The target is sulfopyruvate decarboxylase, or possibly one domain of it. The site considered here is a surface formed mainly by helices, with strands and loops alongside, and the binder is a 77-residue minibinder.

Target sequence: MSPVCLHSSLKVYEALKAQGVRIVSALPETWLVHLIRLAEEDPEVSLVRLAKEEEGVGVSMGAHLAGARSAMLMQNHGLFASVNGLISGAQLYRIPLLMLVSDRGWFGETHPWQTEGGLLTRRVLDALAVPWRELHDAAEAQQAVADAMALAQASLRPVALLLTRDLMWEEEG

Starting binder: GRKLSPRKKVFGDSDSERLERFEELAKELEDDFFAVKVVQNPDTTKIIFQIGSTITVVVRKKNKIEIEIFTLDDDDQ

The two are predicted to dock like this:
Amino acid sequence: MSPVCLHSSLKVYEALKAQGVRIVSALPETWLVHLIRLAEEDPEVSLVRLAKEEEGVGVSMGAHLAGARSAMLMQNHGLFASVNGLISGAQLYRIPLLMLVSDRGWFGETHPWQTEGGLLTRRVLDALAVPWRELHDAAEAQQAVADAMALAQASLRPVALLLTRDLMWEEEG
Amino acid sequence: GRKLSPRKKVFGDSDSERLERFEELAKELEDDFFAVKVVQNPDTTKIIFQIGSTITVVVRKKNKIEIEIFTLDDDDQ
Repeated sequence: MSPVCLHSSLKVYEALKAQGVRIVSALPETWLVHLIRLAEEDPEVSLVRLAKEEEGVGVSMGAHLAGARSAMLMQNHGLFASVNGLISGAQLYRIPLLMLVSDRGWFGETHPWQTEGGLLTRRVLDALAVPWRELHDAAEAQQAVADAMALAQASLRPVALLLTRDLMWEEEG
Repeated sequence: GRKLSPRKKVFGDSDSERLERFEELAKELEDDFFAVKVVQNPDTTKIIFQIGSTITVVVRKKNKIEIEIFTLDDDDQ
């Protein structure tokens, strides 16, 4: 059974709904399992299942042009796979979009193959000039998502929230 | 082979200012790398852009917007 925190996922999802997010894009990812299911089951939200993460940039650009708010859900390795779309698509064309990025491979990580991605996530975001902050506490989810969406809209660019291990992972298991 | 795998989403009304800004940027940039194309007819505006192997088509018809996504398959590994 996955020890992914349902409470935190519900708080993050409700925060997305409060911001009027109608479109969520994702590939399957362990920490996002509850968020993806919540989007799938919600009749007010369209879940776009991706073949690869870069497609989500196009989805969010299209959503914005259509007057709808969106969120991209991804693991940090999916961020690396989306770099071209972020630079030459969303940033070049001044498209606000919100990324929720599973912060795999950071403090608490035990799987060697995740560690290089975790070590590089923040550096890659900085190199892309994508504003970001970490979300550690479910109680802060509503304000964090609201602030991230507001910054994306005001600056016309991608903004990222890092979903940390202590937010998304239950040790009680 | 080469096949397009469209995933269509249909959305309601849009802010036409967003489309206008996008069209202006596409013209200014003359973006050959992403193959941005704008097709205007009396009742319809179609915006086509490609990011990597993904083609996104935005069709504005008055206040209705439809988004189509096509994925180009790589046939050689």

All the structures and outcomes that follow come from computation, and none has been checked at the bench. Each mutant is built on the current lead and compared with it, and every replacement is in the binder. The first lead is the starting design, which the model cannot place on the target with confidence.

The first mutant combines S14L, A26I and G52K, and the likely result is a loss in affinity. It alters two loop positions and one in the first helix. Neither it nor its parent has a reliable placement, so there are no contacts to explain the decline.

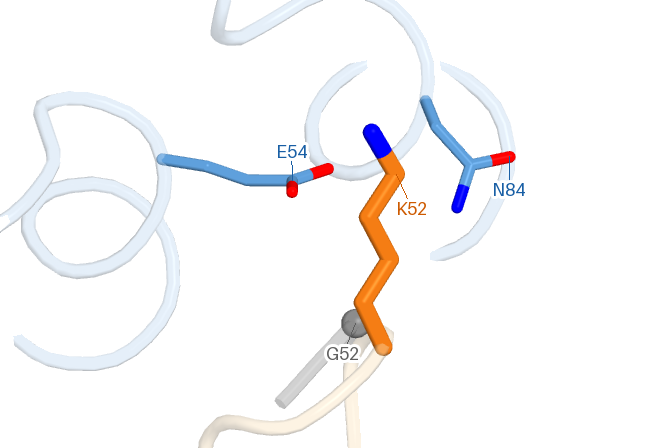
The binder's G52K near target Glu54 and Asn84, with the old side chain gray, the new one orange and target residues blue, as in all the close-ups. Only one of the repeated predictions is pictured each time, with dashes for its possible hydrogen bonds; the text follows the consensus of the predictions, so the two can differ.

A binder carrying R21Q, F34Y and I67R is predicted to underperform the current lead. It removes a charge from the first helix, adds a hydroxyl to a loop and puts a charge on the fifth strand. Its position remains uncertain, and no one replacement can be blamed.

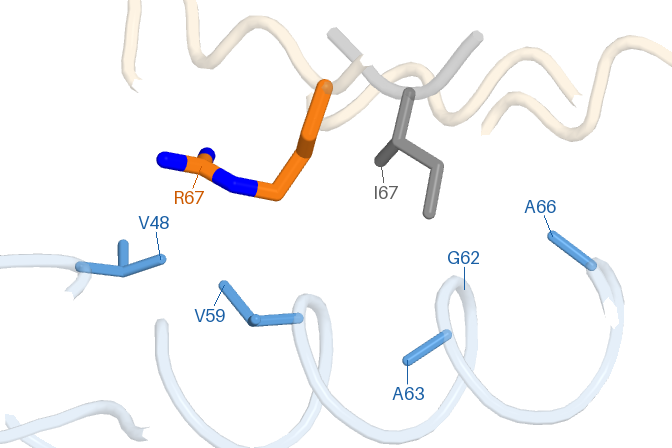
I67R with target Val48, Val59, Gly62, Ala63 and Ala66.

The F34Q mutant shows essentially unchanged binding in the model. A polar amide takes the place of an aromatic ring in a loop, and the glutamine finds no lasting contact with the target. The starting design remains the lead.

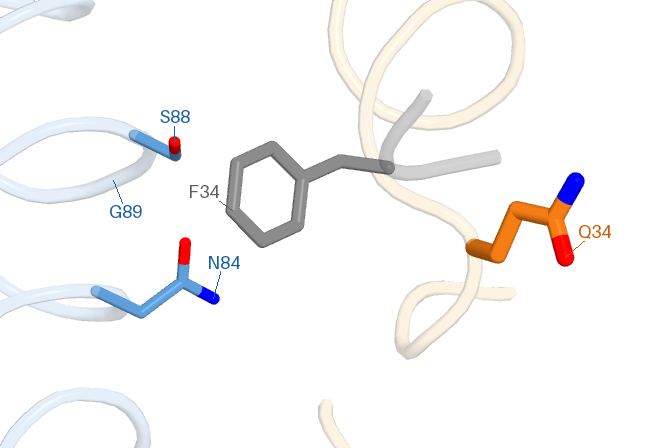
F34Q with target Asn84, Ser88 and Gly89.

Predicted binding after K9M, V58L and I69T is reduced. These replacements lie on the first, fourth and fifth strands. The mutant still has no dependable placement, so their separate effects cannot be read.

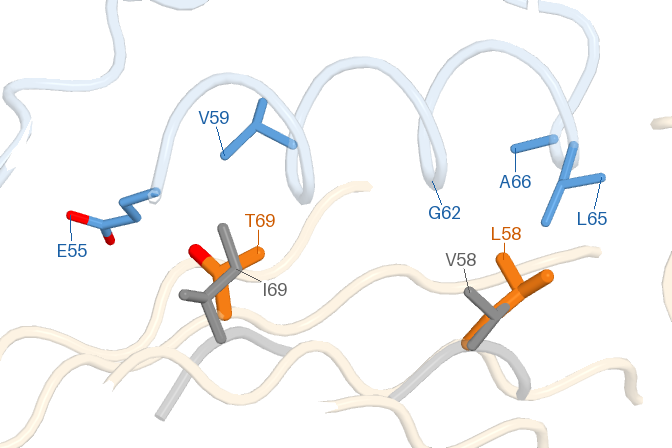
V58L and I69T with target Glu55, Val59, Gly62, Leu65 and Ala66.

Relative to the current lead, K9I makes the predicted interaction far stronger. The binder now takes up a defined position, with Ile9 on its first strand resting against the target's Ile23, Ser46 and Val48. A branched hydrocarbon plausibly suits this largely nonpolar patch better than a charged lysine. Methionine brought no such gain, although its companions may have masked one. K9I is carried forward.

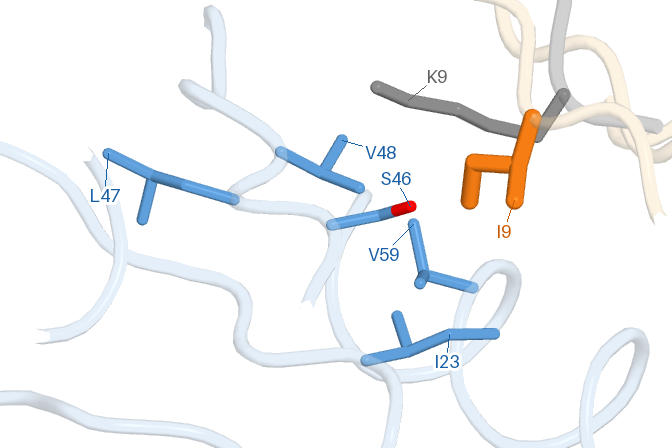
K9I with target Ile23, Ser46, Leu47, Val48 and Val59.

In the modelled complex, the mutant with I47N, F49A and V58A binds far less favorably and loses its defined position. In the lead, Ile47 on the third strand lies against the target's Leu65, Phe49 covers Met61 and Leu65, and Val58 on the fourth strand grazes Gly62 and Leu65. Making one polar and shrinking the others probably dismantles a shared hydrophobic surface.

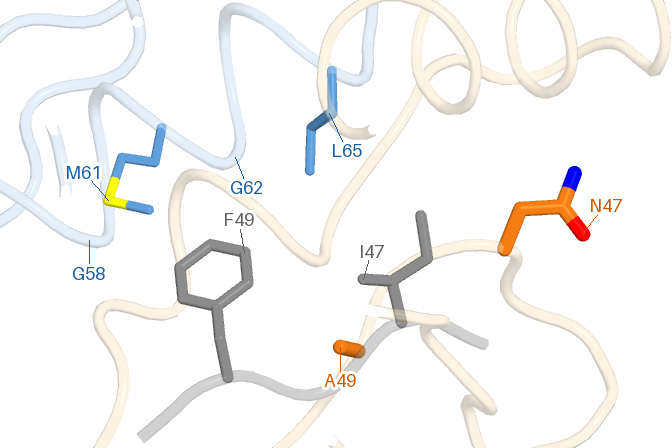
F49A and I47N, laid onto the earlier design's pose, with target Gly58, Met61, Gly62 and Leu65.

I67M probably costs affinity. On the fifth strand, Ile67 meets the target's Gly62 and Ala63, and the longer methionine also reaches Ile23 and Ala66. The binder shifts, however. It gains contacts with target Gly67 and Tyr93, but its Ile9 leaves Val48, and its Arg7 loses a salt bridge to Glu55 and a hydrogen bond to the Arg49 backbone. These losses may outweigh the gains.

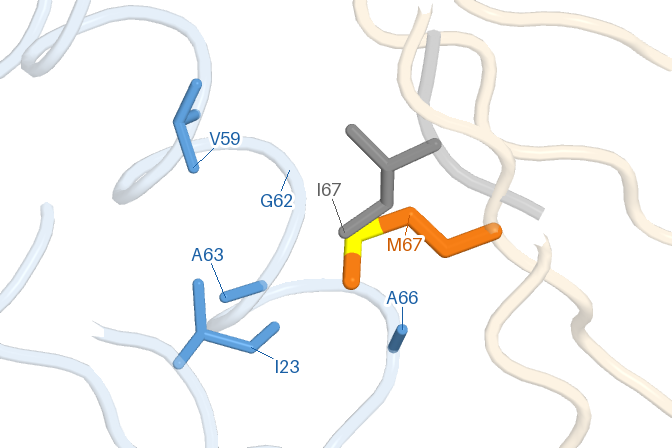
I67M with target Ile23, Val59, Gly62, Ala63 and Ala66.

With K62G, the binder is expected to fall short of the current lead. This loop position has no steady hold on the target in either form, so the effect is presumably indirect, perhaps through the flexibility of glycine. The binder shifts again, picking up target Gly67, Tyr93 and Asn84 while giving up the same Arg7 and Ile9 contacts.

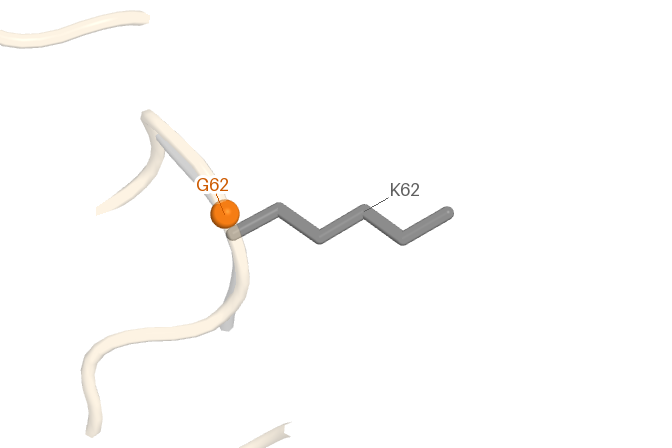
K62G, with the old binder laid onto the new pose and no target residue close enough to draw.

The R18V mutant shows better predicted binding. Arg18, in the first helix, lies against the target's Ala66 but also comes close to the positively charged Arg22. Valine only brushes Ala66, so the gain probably comes from removing repulsion between like charges. R18V joins the lead.

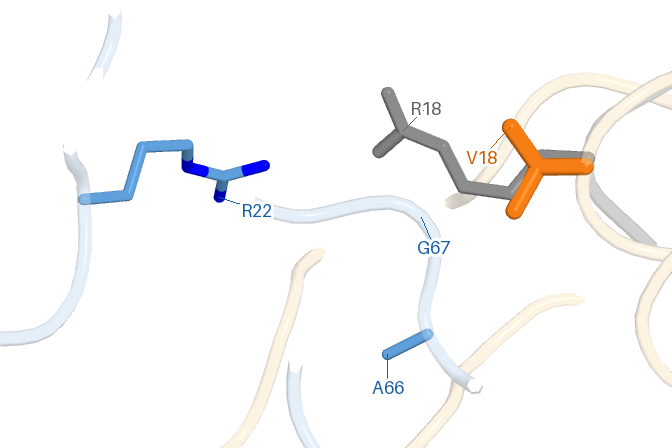
R18V with target Arg22, Ala66 and Gly67.

Computed binding after I9V, F11Y and F49T is greatly reduced, and the binder can no longer be placed reliably. In the lead, Ile9 touches the target's Ile23 and Val48, Phe11 on the same strand lies across Arg22, Ile23, Ala66 and Ala68, and Phe49 covers Met61 and Leu65. The replacements trim nonpolar bulk or bring hydroxyls to mostly nonpolar surfaces, and any of them could be responsible.

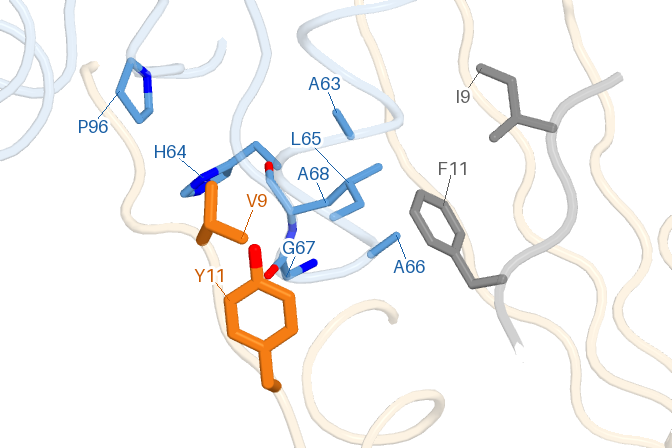
F11Y and I9V, laid onto the earlier design's pose, with target residues including Ala63, Leu65, Ala66 and Ala68.

Against the current lead, I51R makes the modelled interaction far weaker. Ile51, on the third strand, sits against the target's Asn84 and Gly85, whereas arginine contacts Ser88 instead. It forms no salt bridge despite the nearby Glu54, which suggests that a long, charged side chain is poorly accommodated here.

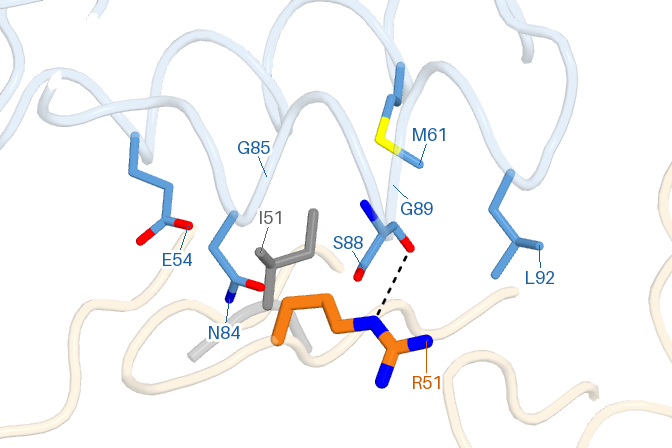
I51R with target Glu54, Asn84, Gly85 and Ser88, among others.

The mutant combining S14K, I51L and I67M binds more favorably in the model. Loop residue Ser14 has no stable partner, while Lys14 hydrogen-bonds to the backbone of the target's Ala66. Leu51 stays nonpolar and keeps Gly85, exchanging Asn84 for Glu54 and Val57. Met67 adds Val59 to the existing contact with Gly62. Elsewhere, the binder's Leu4 gains Ala51, its Phe11 trades Arg22 for Ala63, and its Ile9 leaves Ile23.

All three replacements are kept, though the credit cannot be divided. I67M alone was unfavorable in an earlier lead, so it either depends on its context or is offset by its companions.

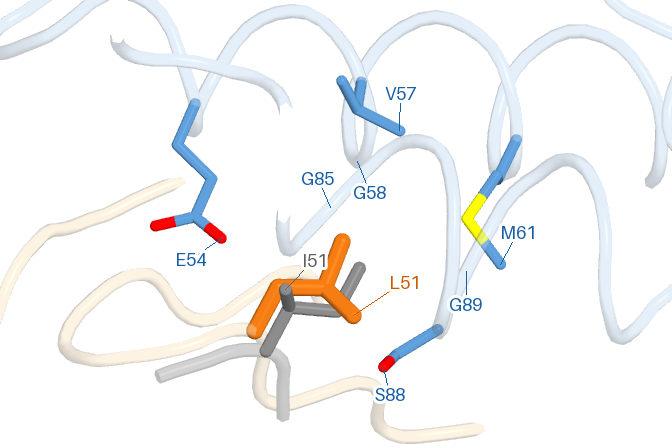
I51L with target Glu54, Val57, Gly58, Met61 and Gly85, among others.

Together, R7Q, L29M and T54V probably bring a gain in affinity. On the first strand, Gln7 gives up the arginine's links to the target's Glu55 and Arg49 and hydrogen-bonds to the Leu47 backbone. Met29, in the first helix, meets Tyr93 as leucine did. On the fourth strand, Val54 retains Glu55 but drops threonine's contacts with Lys52 and Glu54.

The binder also shifts. Its Val18 reaches target Gly67 and its Arg21 bonds to the backbone of Tyr93 and Arg94, while Leu4 leaves Ala51, Ile9 leaves Val48 and Phe11 leaves Ile23. Closer engagement of the helix may explain the gain, and the Arg7 salt bridge is evidently dispensable in this setting. This mutant becomes the lead.

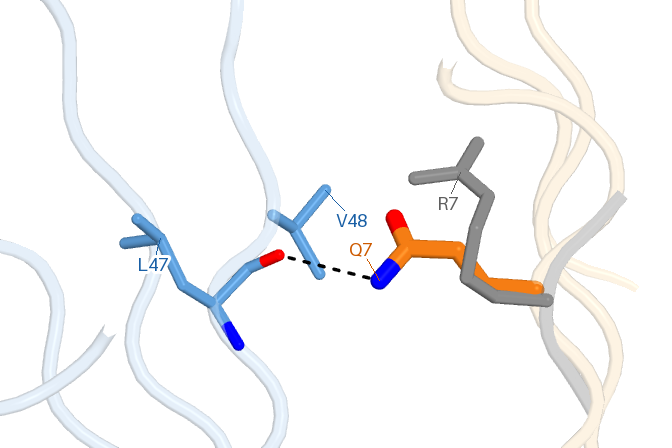
R7Q, with the old binder laid onto the new pose, beside target Leu47 and Val48.

A binder with L4I, R21L and I47V is predicted to do worse than the current lead. Loop position 4 stays clear of the target, and Val47 still meets the target's Leu65. The clearest change is at Arg21, which lies against His64 and hydrogen-bonds to it and to the backbone of Tyr93 and Arg94. Leucine cannot make these bonds and merely skims His64, a likely but unisolated cause. The helix also loses contacts with target Gly67 and Ile95, though Met29 gains Leu65.

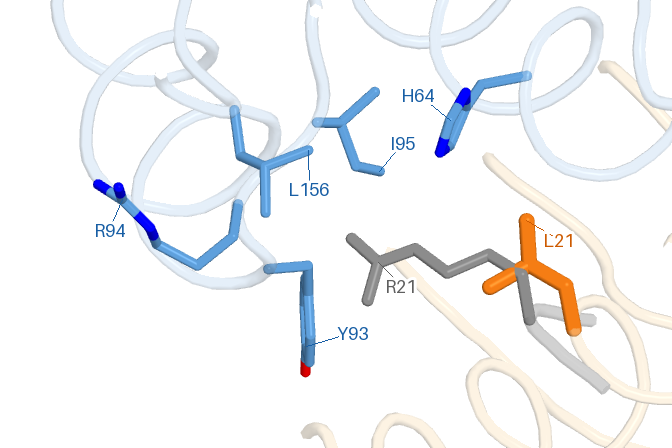
R21L with target His64, Tyr93, Arg94, Ile95 and Leu156.

The D32S mutant shows no real change in predicted binding. Asp32, in a loop, both touches the target's Tyr93 and hydrogen-bonds to it. Serine preserves the bond, suggesting that the charge and extra bulk matter little. The lead keeps Asp32.

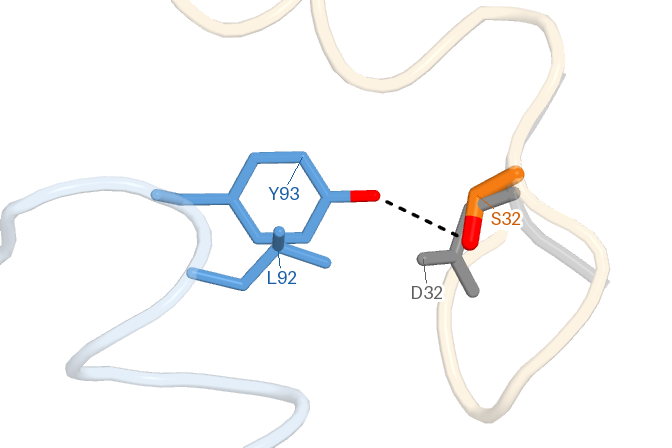
D32S with target Leu92 and Tyr93.

Binding after F22L is expected to be reduced. Both side chains reach from the first helix to the target's Leu65, but with leucine the binder's Phe34 leaves Asn84, and its Thr56 and Met67 leave Val59. The larger ring may help seat the rest of the binder.

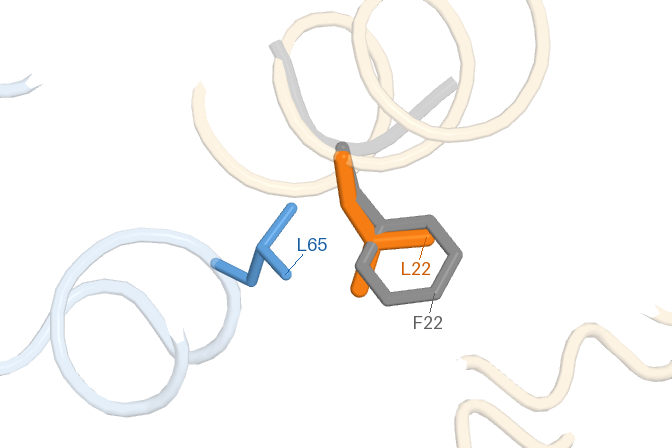
F22L with target Leu65.

The best design overall therefore carries R7Q, K9I, S14K, R18V, L29M, I51L, T54V and I67M. It has a confidently modelled interface and is predicted to bind far better than the starting design.

Final binder: GRKLSPQKIVFGDKDSEVLERFEELAKEMEDDFFAVKVVQNPDTTKIIFQLGSVITVVVRKKNKIEMEIFTLDDDDQ

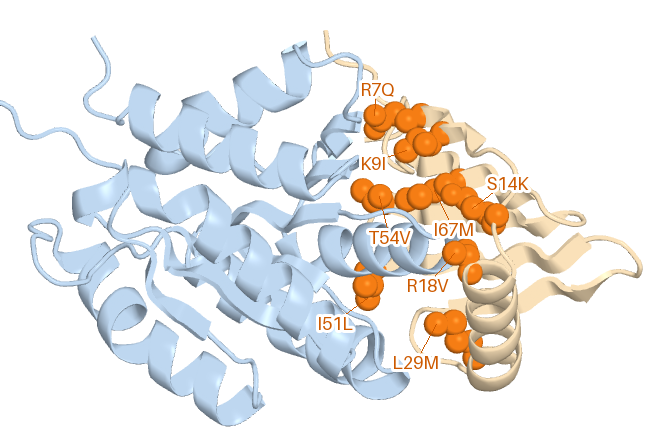
The whole final complex, with the target pale blue, the binder pale orange and side chains that differ from the start as orange spheres.

For this target, the predictions favor a broad hydrophobic face over the helix bearing Gly58, Met61, Gly62 and Leu65. The binder supplies it with Phe22, Leu25, Ile47, Phe49 and Val58, flanked by Leu51 and Met67. Beside these, Ile9 meets the target's Ile23 and Ser46, and Phe11 covers Ala66 and Ala68. Isoleucine at position 9 has the clearest individual support, followed by a small, uncharged residue at 18 and an aromatic ring at 22.

Around this core, the favored designs offer hydrogen-bonding side chains. The binder's Gln7, Lys14 and Arg21 reach the target's backbone, although each is tested only in combination, and either aspartate or serine at 32 can engage target Tyr93. The predictions argue against positive charge at binder positions 9, 18 and 51, against glycine at 62, and against making several core residues smaller or more polar at once.